Our target is a metallophosphoesterase from Promicromonosporaceae.

Here is its sequence: MSDKYAFIGDVHGNLQAVESLVAWLAEFDLASTVLLGDYLNKGPNGAGVIDYLIQNESEAGLVPLIGNHESIFLDCMASGDIRPLLRMSGAPTVRSYVGKAVGPDVYAELRTAVPQAHIRFLSRLSTEFSTGTVRAAHVSATRDSRYQISGHVSVGLIPRIGDRAAHIDTGCGAADGRLTAFLWPSRRYLQVDHVGVRLDPAEAVPRGGSAEVAGS

And here is the minibinder we start from: SEDEVSAAKREMAAALIIAASLDKELANKIDKAWTELGKLSSEGMVQAGDVFVRFLDKNEGVEDEEKLEAIERKFFRKFLPYLERKVAEAQ

Structure prediction before any mutation:
């Protein structure tokens, strides 16, 4: 049987990566493509990733979930305390909205620059996607009979795919990281690098490291 | 590269905001050393930004605010002489 769902790990501001991976997934005739959260921070274009998700959600069948980076972003926008966002490597996100050198009042400039549509979009994101056989969320559940699919904690360059769970954060927020799509029910995966270059399975071997626990 | 320097400048702006919330005098000294480094060495700026980013990554999971602030004060007290050494090396 053909795959029905894809699940995409932490994007962290890498617009070209998510654009490329979603375009690749269009070749699979999927019912839905679920994104596991952490669209913001670390990488250069968090604002662009949110715009992309808003613009393509319906046509590409995207189901974006909330991650801890989005929760912290919303908390900062509500409280006016920018420090938790900056502590989460949020400076690139601020830059992606403000577009220029940021003055001494970072929150005031960020508040002015963030479209209300972005706040509304992030505020409505669900914490999980569930079917009868799988559960996907930013963080995995510990006592659930369904197959668990999660991100949040980087597992290196190769997703960790086991009998009961897949962990698909492959470090896209780092300069040499990858963005992973996990396919269900085949349990295959696709990867692009942080600028969206498609990787084949032979190129998925971890840099300088062991492939001891590599999934696939 | 100009992209790497721009990234370093963004991260150092964040560093100065955090440092100022903890110790304004120390943050001012860091700002002066950072400004001087920027006149002398693009490579030094990129390296300093990377040091701060690695510090953030290492401590992302720390939830106790008092513990995190103590870790940050210790970092910035060491970061100032690090920047001053980079300035001296670039002269």
């Amino acid at each position: 049987m053909s795959d029905k769902y894809a699940f995409i790990g932490d994007v962290h501001g890498n617009l070209q990566a998510v654009e490329s991976l979603v375009a690749w997934l269009a070749e699979f005739d999927l019912a839905s493509t679920v994104l596991l959260g952490d669209y913001l921070n670390k990488g250069p274009n968090g604002a662009g990733v949110i715009d992309y998700l808003i613009q393509n959600e319906s046509e590409a069948g995207l189901v974006p979930l909330i991650g801890n980076h989005e929760s912290i972003f919303l908390d900062c926008m509500a409280s006016g305390d920018i420090r938790p966002l900056l502590r989460m490597s949020g400076a690139p996100t601020v830059r992606s909205y403000v577009g220029k050198a940021v003055g001494p009042d970072v929150y005031a400039e960020l508040r002015t620059a963030v479209p209300q549509a972005h706040i509304r979009f992030l505020s409505r994101l669900s914490t999980e996607f569930s079917t009868g056989t799988v559960r996907a969320a930013h963080v995995s559940a510990t006592r659930d009979s369904r197959y668990q699919i999660s991100g949040h904690v980087s597992v290196g360059l190769i997703p960790r795919i086991g009998d009961r769970a897949a962990h698909i954060d492959t470090g896209c927020g780092a300069a040499d990281g990858r963005l992973t799509a996990f396919l269900w029910p085949s349990r295959r995966y696709l990867q692009v690098d942080h600028v969206g270059v498609r990787l084949d399975p032979a190129e998925a071997v971890p840099r300088g490291g062991s492939a001891e626990v590599a999934g696939s | 590269s100009e992209d790497e320097v721009s990234a370093a400048k963004r991260e150092m702006a964040a560093a100065l905001i955090i440092a100022a919330s903890l110790d304004k005098e120390l943050a001012n000294k860091i700002d002066k050393a950072w400004t001087e480094l920027g006149k002398l060495s693009s490579e030094g700026m990129v390296q300093a930004g990377d040091v701060f980013v690695r510090f953030l990554d290492k401590n992302e999971g720390v939830e106790d605010e008092e513990k995190l602030e103590a870790i940050e004060r210790k970092f910035f007290r060491k970061f100032l002489p690090y920047l001053e050494r980079k300035v001296a090396e670039a002269q």

Every structure and binding effect you will see is computed, and none has been measured.

Our first variant makes three substitutions in the binder: R10Q, L56W and E60T. In helix 1, R10 lies against the target's R95, positive beside positive. In helix 3, L56 rests on the target's R87. E60, in a loop, forms a salt bridge with the target's K42, hydrogen bonds to its H69 and leans on its M88. Predicted affinity decreases sharply, and no reliable pose emerges. Threonine probably cannot replace glutamate's charge and reach, but any of the three could be responsible.

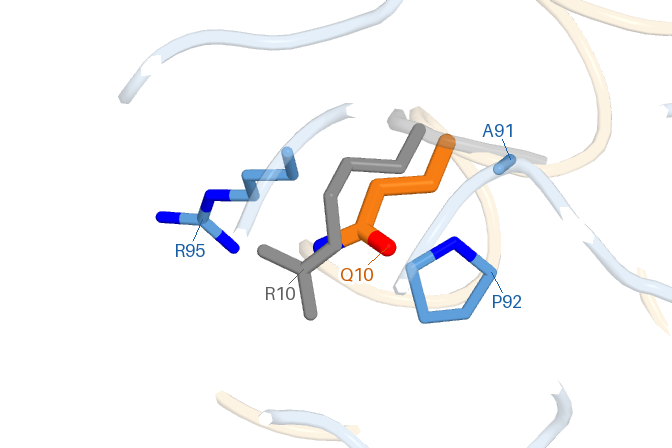
R10Q near the target's A91, P92 and R95, with the old side chain gray, the new one orange and target residues blue. The close-ups each come from a single predicted structure, whose polar contacts are dashed; only those that persist from model to model count as bonds in the text.

Back on the starting design, we take A14K, E60K and L68I. A14 sits on the target's L86, E60 pairs with its K42, and L68, in helix 4, touches its R87. The result is a large predicted loss, with the binder's placement uncertain. Lysine at 60 would plausibly repel K42, and lysine at 14 may not fit where a methyl group sat.

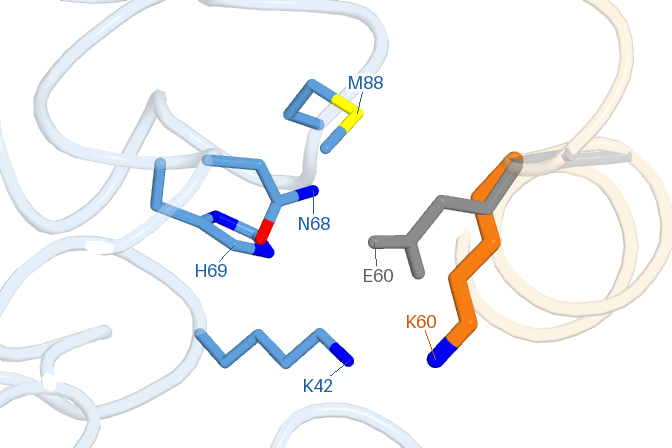
E60K, overlaid on the earlier pose, with the target's K42, N68, H69 and M88.

Now a single substitution, S21A, which removes a hydroxyl from a helix 1 residue that only grazes the target's R83. The modelled interface deteriorates. Alanine grazes R83 just as serine does, so the contacts don't tell us why.

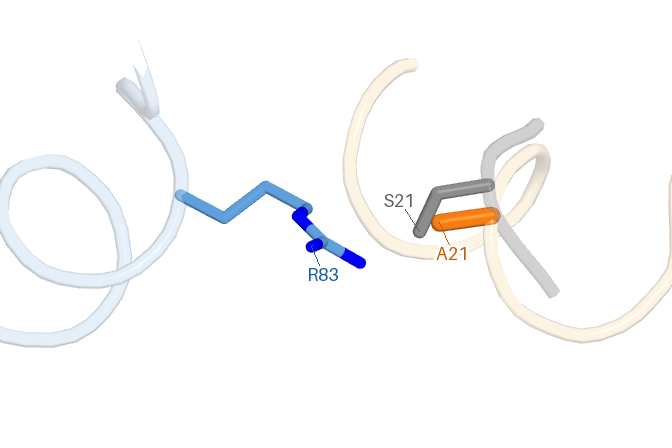
S21A beside the target's R83.

What about E11K, A14P and L56V together? On the target, E11 brushes A91 and P92, A14 meets L86, and L56 meets R87. Predicted affinity falls steeply, and there is no trustworthy complex to inspect. Proline is a natural suspect, since it interrupts the backbone hydrogen bonding of a helix, though it isn't tested alone.

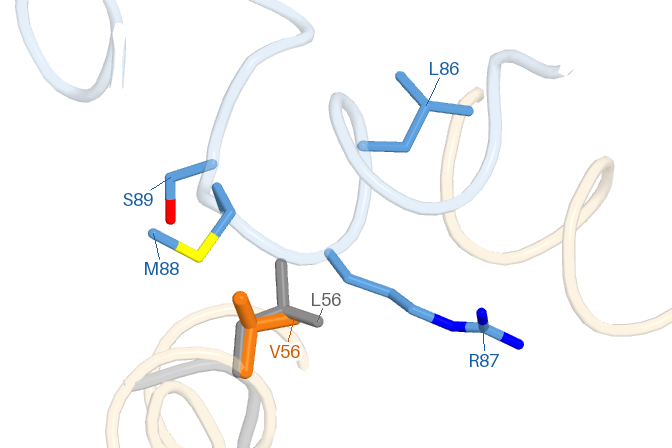
L56V with the target's L86, R87, M88 and S89.

The next variant combines R10L, I17Q and E60K. R10 neighbours the target's R95, I17 nestles against its L86 and V106, and E60 bridges to its K42. The modelled interface deteriorates badly, leaving no settled pose. A polar amide on a hydrophobic patch and a reversed charge beside K42 could both be costly.

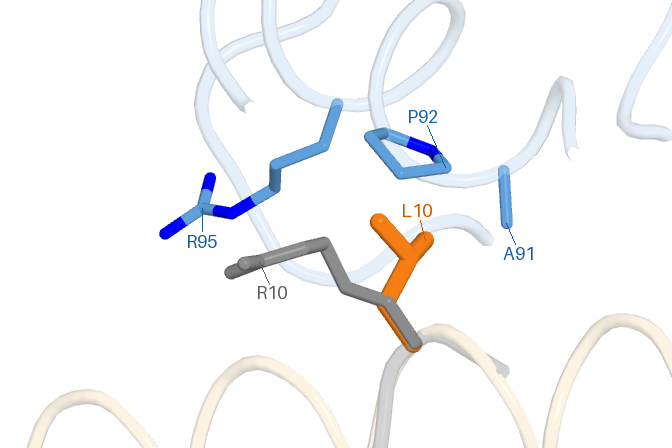
R10L, superimposed on the earlier pose, with the target's A91, P92 and R95.

Consider I17F, D57T and E60Y. I17 covers the target's L86 and V106, D57 in helix 3 skims its K42 and S89, and E60 engages its K42, H69 and M88. We get a large predicted loss and no dependable placement. The aromatic rings may be too bulky, and removing both acids may leave K42 without a partner.

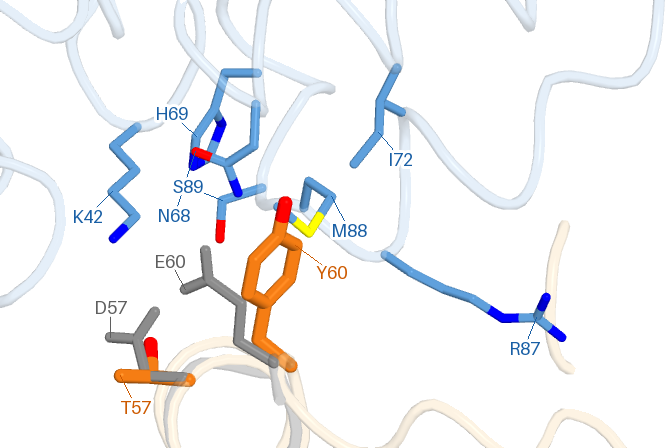
E60Y and D57T, overlaid on the earlier pose, with the target's K42, N68, H69, I72, R87, M88 and S89.

In helices 3 and 4, we try L56F, L68K and E69D. Both leucines lie against the target's R87, and E69 forms a salt bridge with its R83. Predicted affinity decreases greatly, and the pose is unresolved. A lysine is probably unwelcome near these arginines, and the shorter acid may struggle to reach R83.

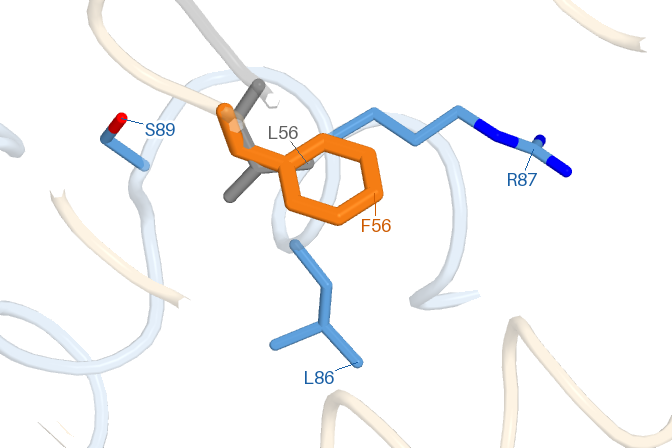
L56F with the target's L86, R87 and S89.

Next come D3N, K9Q and L56V. D3 and K9, early in helix 1, have no lasting contact with the target, while L56 rests on its R87. The modelled interface improves greatly, and this becomes the best design so far. N3 hydrogen bonds to the target's K100 and, through backbone, to its R95. Q9 brushes the target's V102, and V56 fits against both R87 and S89. The binder's S6 also engages R95 and K100, and its R10 reaches the target's A91 and escapes the close charge contact with R95. Helix 1 seems to seat better, though we can't credit any one substitution. We carry all three forward.

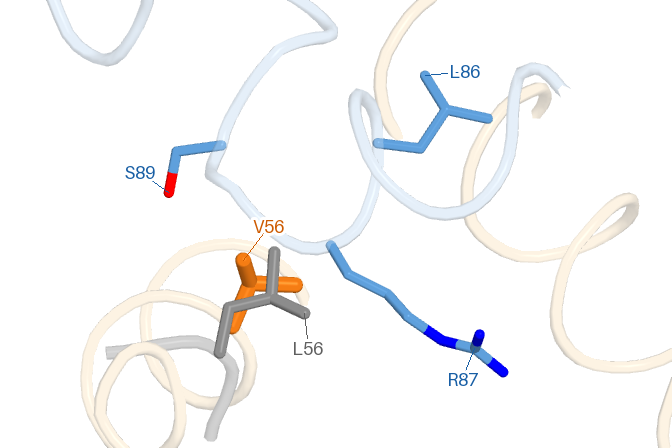
L56V beside the target's L86, R87 and S89.

On that design we make D57E, lengthening an aspartate that now hydrogen bonds to the target's S89. It brings a large predicted loss. Glutamate only skims the target's K42 and S89, and the binder's E11 comes off the target's A91. Since the charge is unchanged, the extra length may be nudging the binder out of position.

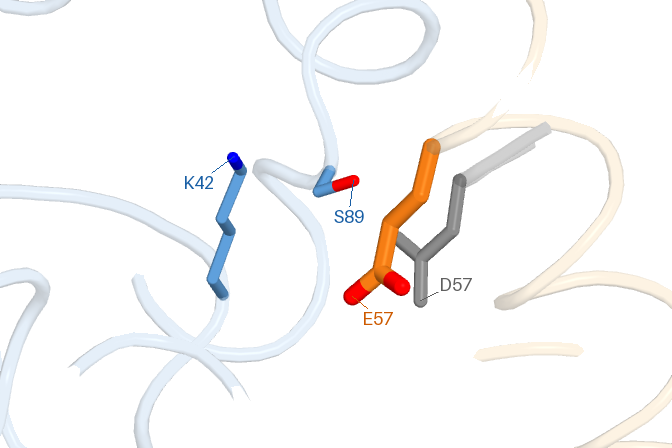
D57E with the target's K42 and S89.

Now R10N alone. In the best design so far, R10 lies across the target's A91, V94, R95 and V102, hydrogen bonds to the backbone of A101 and forms a salt bridge with E109. Predicted affinity increases, so we keep the substitution. Asparagine hydrogen bonds to the target's backbone at A91 and V102, and sits against A91, R95 and A101. The binder's A13 gains contact with V102, although its N3, S6 and E11 each give up some contact. A compact, neutral, polar side chain may suit this spot because it satisfies exposed backbone without bringing positive charge near R95.

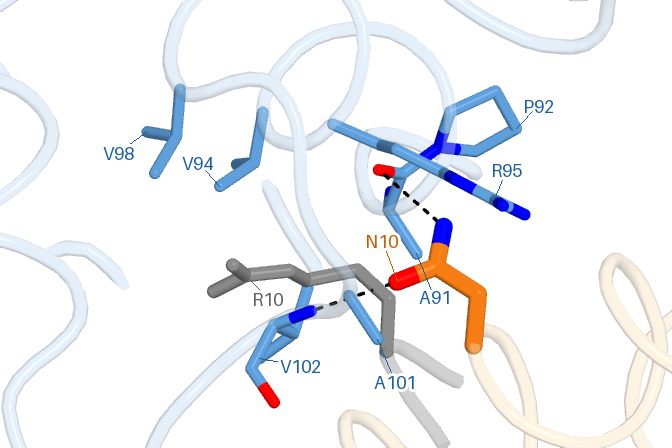
R10N among the target's A91, P92, V94, R95, V98, A101 and V102.

Our next variant carries S21D, E65Q and E72M. S21 lightly touches the target's R83, E65 skims its R83 and R87, and E72, in helix 4, forms a salt bridge with R87. The modelled interface deteriorates severely, and the binder finds no convincing position. Taking two acids away from these arginines is a plausible cause, though the aspartate at 21 may contribute.

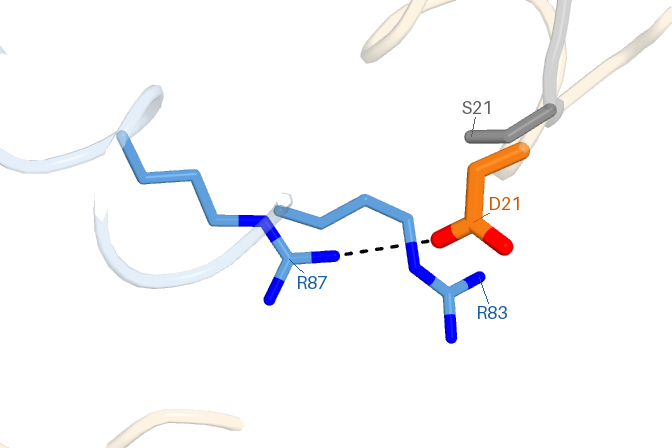
S21D with the target's R83 and R87.

Then we have I18V, E65Q and L68M. I18, in helix 1, presses on the target's L86, E65 lies at the fringe of its R83 and R87, and L68 rests on R87. The predicted loss is large. V18 hardly reaches L86 and R87, while Q65 and M68 hold no stable contact. The binder's E72 gains packing on R87, but its E60 ends up near the target's D38, acid beside acid. Looser packing and that repulsion probably share the blame.

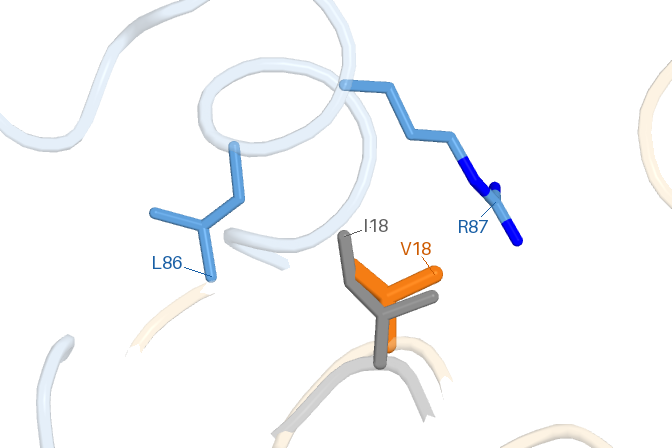
I18V beside the target's L86 and R87.

Within helix 1, take N10L, E11D and I17F. N10 bonds to the target's backbone at A91 and V102, E11 brushes its A91 and P92, and I17 sits on its L86. Predicted affinity drops a long way. L10 keeps the packing but its side chain cannot hydrogen bond, D11 is out of contact, and the binder's S6 loses its bond to the target's R95. F17 actually spreads over the target's I82, R83, L86, V102 and V106. The wider contact apparently cannot make up for the missing hydrogen bonds, or the ring may itself be crowding the site.

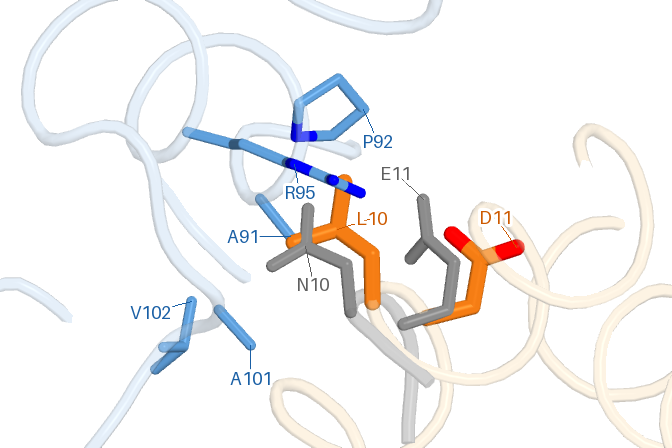
N10L and E11D with the target's A91, P92, R95, A101 and V102.

Q91R changes the binder's C-terminal residue, which has no persistent contact with the target. Predicted affinity stays about the same. Arginine finds no partner either, which is probably why, and we stay with the best design so far.

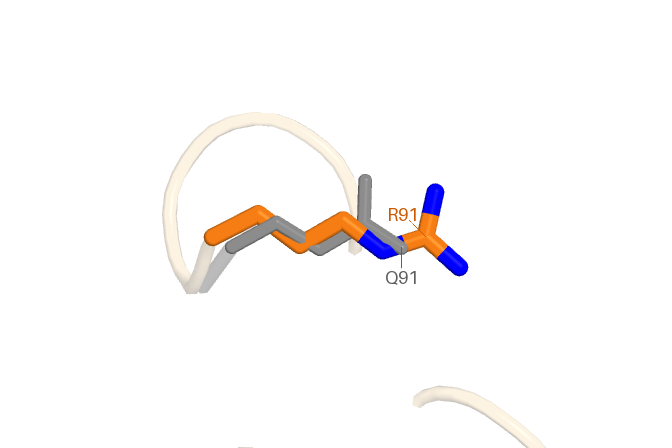
Q91R, with no target residue near enough to draw.

N3D restores the original aspartate, at a position that has no stable target contact in the current design. The modelled interface is essentially unchanged, so we keep N3. The aspartate also stays unengaged, suggesting that the choice matters little in this pose.

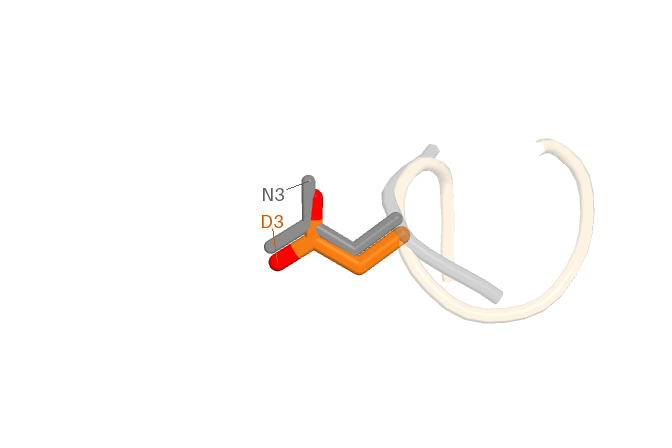
N3D, with no target residue within drawing range.

Now picture E11Q, A13M and A14K, all in helix 1. E11 grazes the target's A91 and P92, A13 lies against its V102, and A14 against its L86. We see a large predicted loss, with no clear pose. Both alanines sit close to hydrophobic residues, so long side chains here could wedge the helix away.

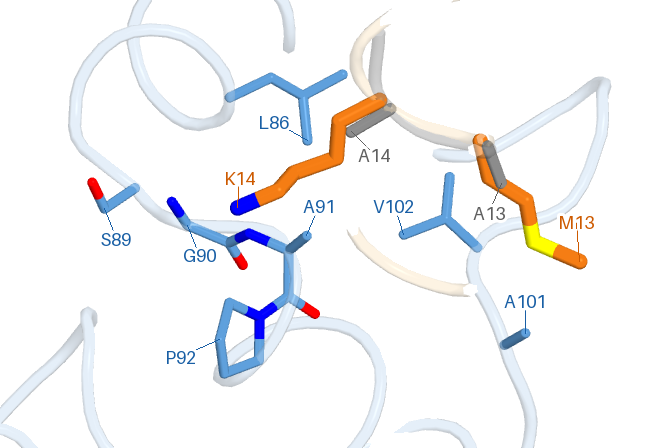
A14K and A13M, overlaid on the earlier pose, with the target's L86, S89, G90, A91, P92, A101 and V102.

Another variant brings together N3D, N10H and Q91R. N3 and Q91 have no regular partners, while N10 bonds to the target's backbone at A91 and V102. This gives a predicted gain, and all three are kept. H10 rests on the target's R95 and V102 and hydrogen bonds to the backbone of its G99 and K100. D3 now forms salt bridges with R95 and K100, and R91 remains free. The binder's S6 gains a hold on K100 and its E11 on A91, while its A13 and D57 let go of the target's V102 and S89, respectively. Since N3D and Q91R each change little alone, histidine is the likely driver, perhaps by shifting the helix so that the aspartate becomes useful.

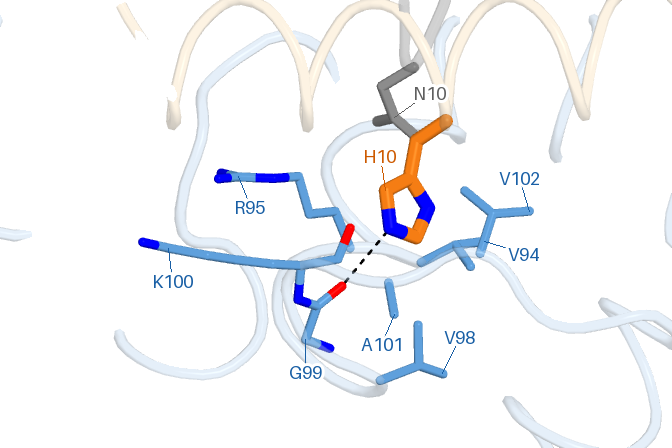
N10H among the target's V94, R95, V98, G99, K100, A101 and V102.

That variant is our best overall. It differs from the start by K9Q, R10H, L56V and Q91R, with a large predicted gain and a confidently modelled interface.

Here is its sequence: SEDEVSAAQHEMAAALIIAASLDKELANKIDKAWTELGKLSSEGMVQAGDVFVRFVDKNEGVEDEEKLEAIERKFFRKFLPYLERKVAEAR

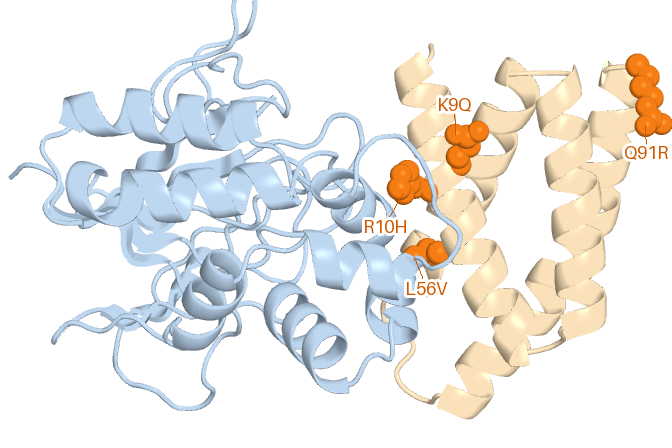
The whole final complex, target pale blue and binder pale orange, with side chains that differ from the start as orange spheres.

So what does this target want from a binder? Along helix 1, the predictions favor histidine or asparagine at position 10, where a polar side chain can bond to the target's backbone near R95. Alongside histidine, an aspartate at 3 and a serine at 6 engage the target's R95 and K100. Further along, they favor a small alanine at 14 and isoleucines at 17 and 18, covering the hydrophobic patch around the target's L86.

Across the rest of the binder, the favored design has a compact valine at 56 against the target's R87 and S89, a glutamate at 60 for its K42, H69 and M88, and a glutamate at 72 for its R87.

As for what to avoid, the predictions argue directly against lengthening the binder's D57 to glutamate or trimming its S21 to alanine. They also disfavor long side chains or proline at 14, aromatic bulk at 17 or 56, leucine at 10, and removing or reversing the acids that face the target's K42 and R87. Hold those lessons more loosely, because each comes from variants in which several substitutions were made at once.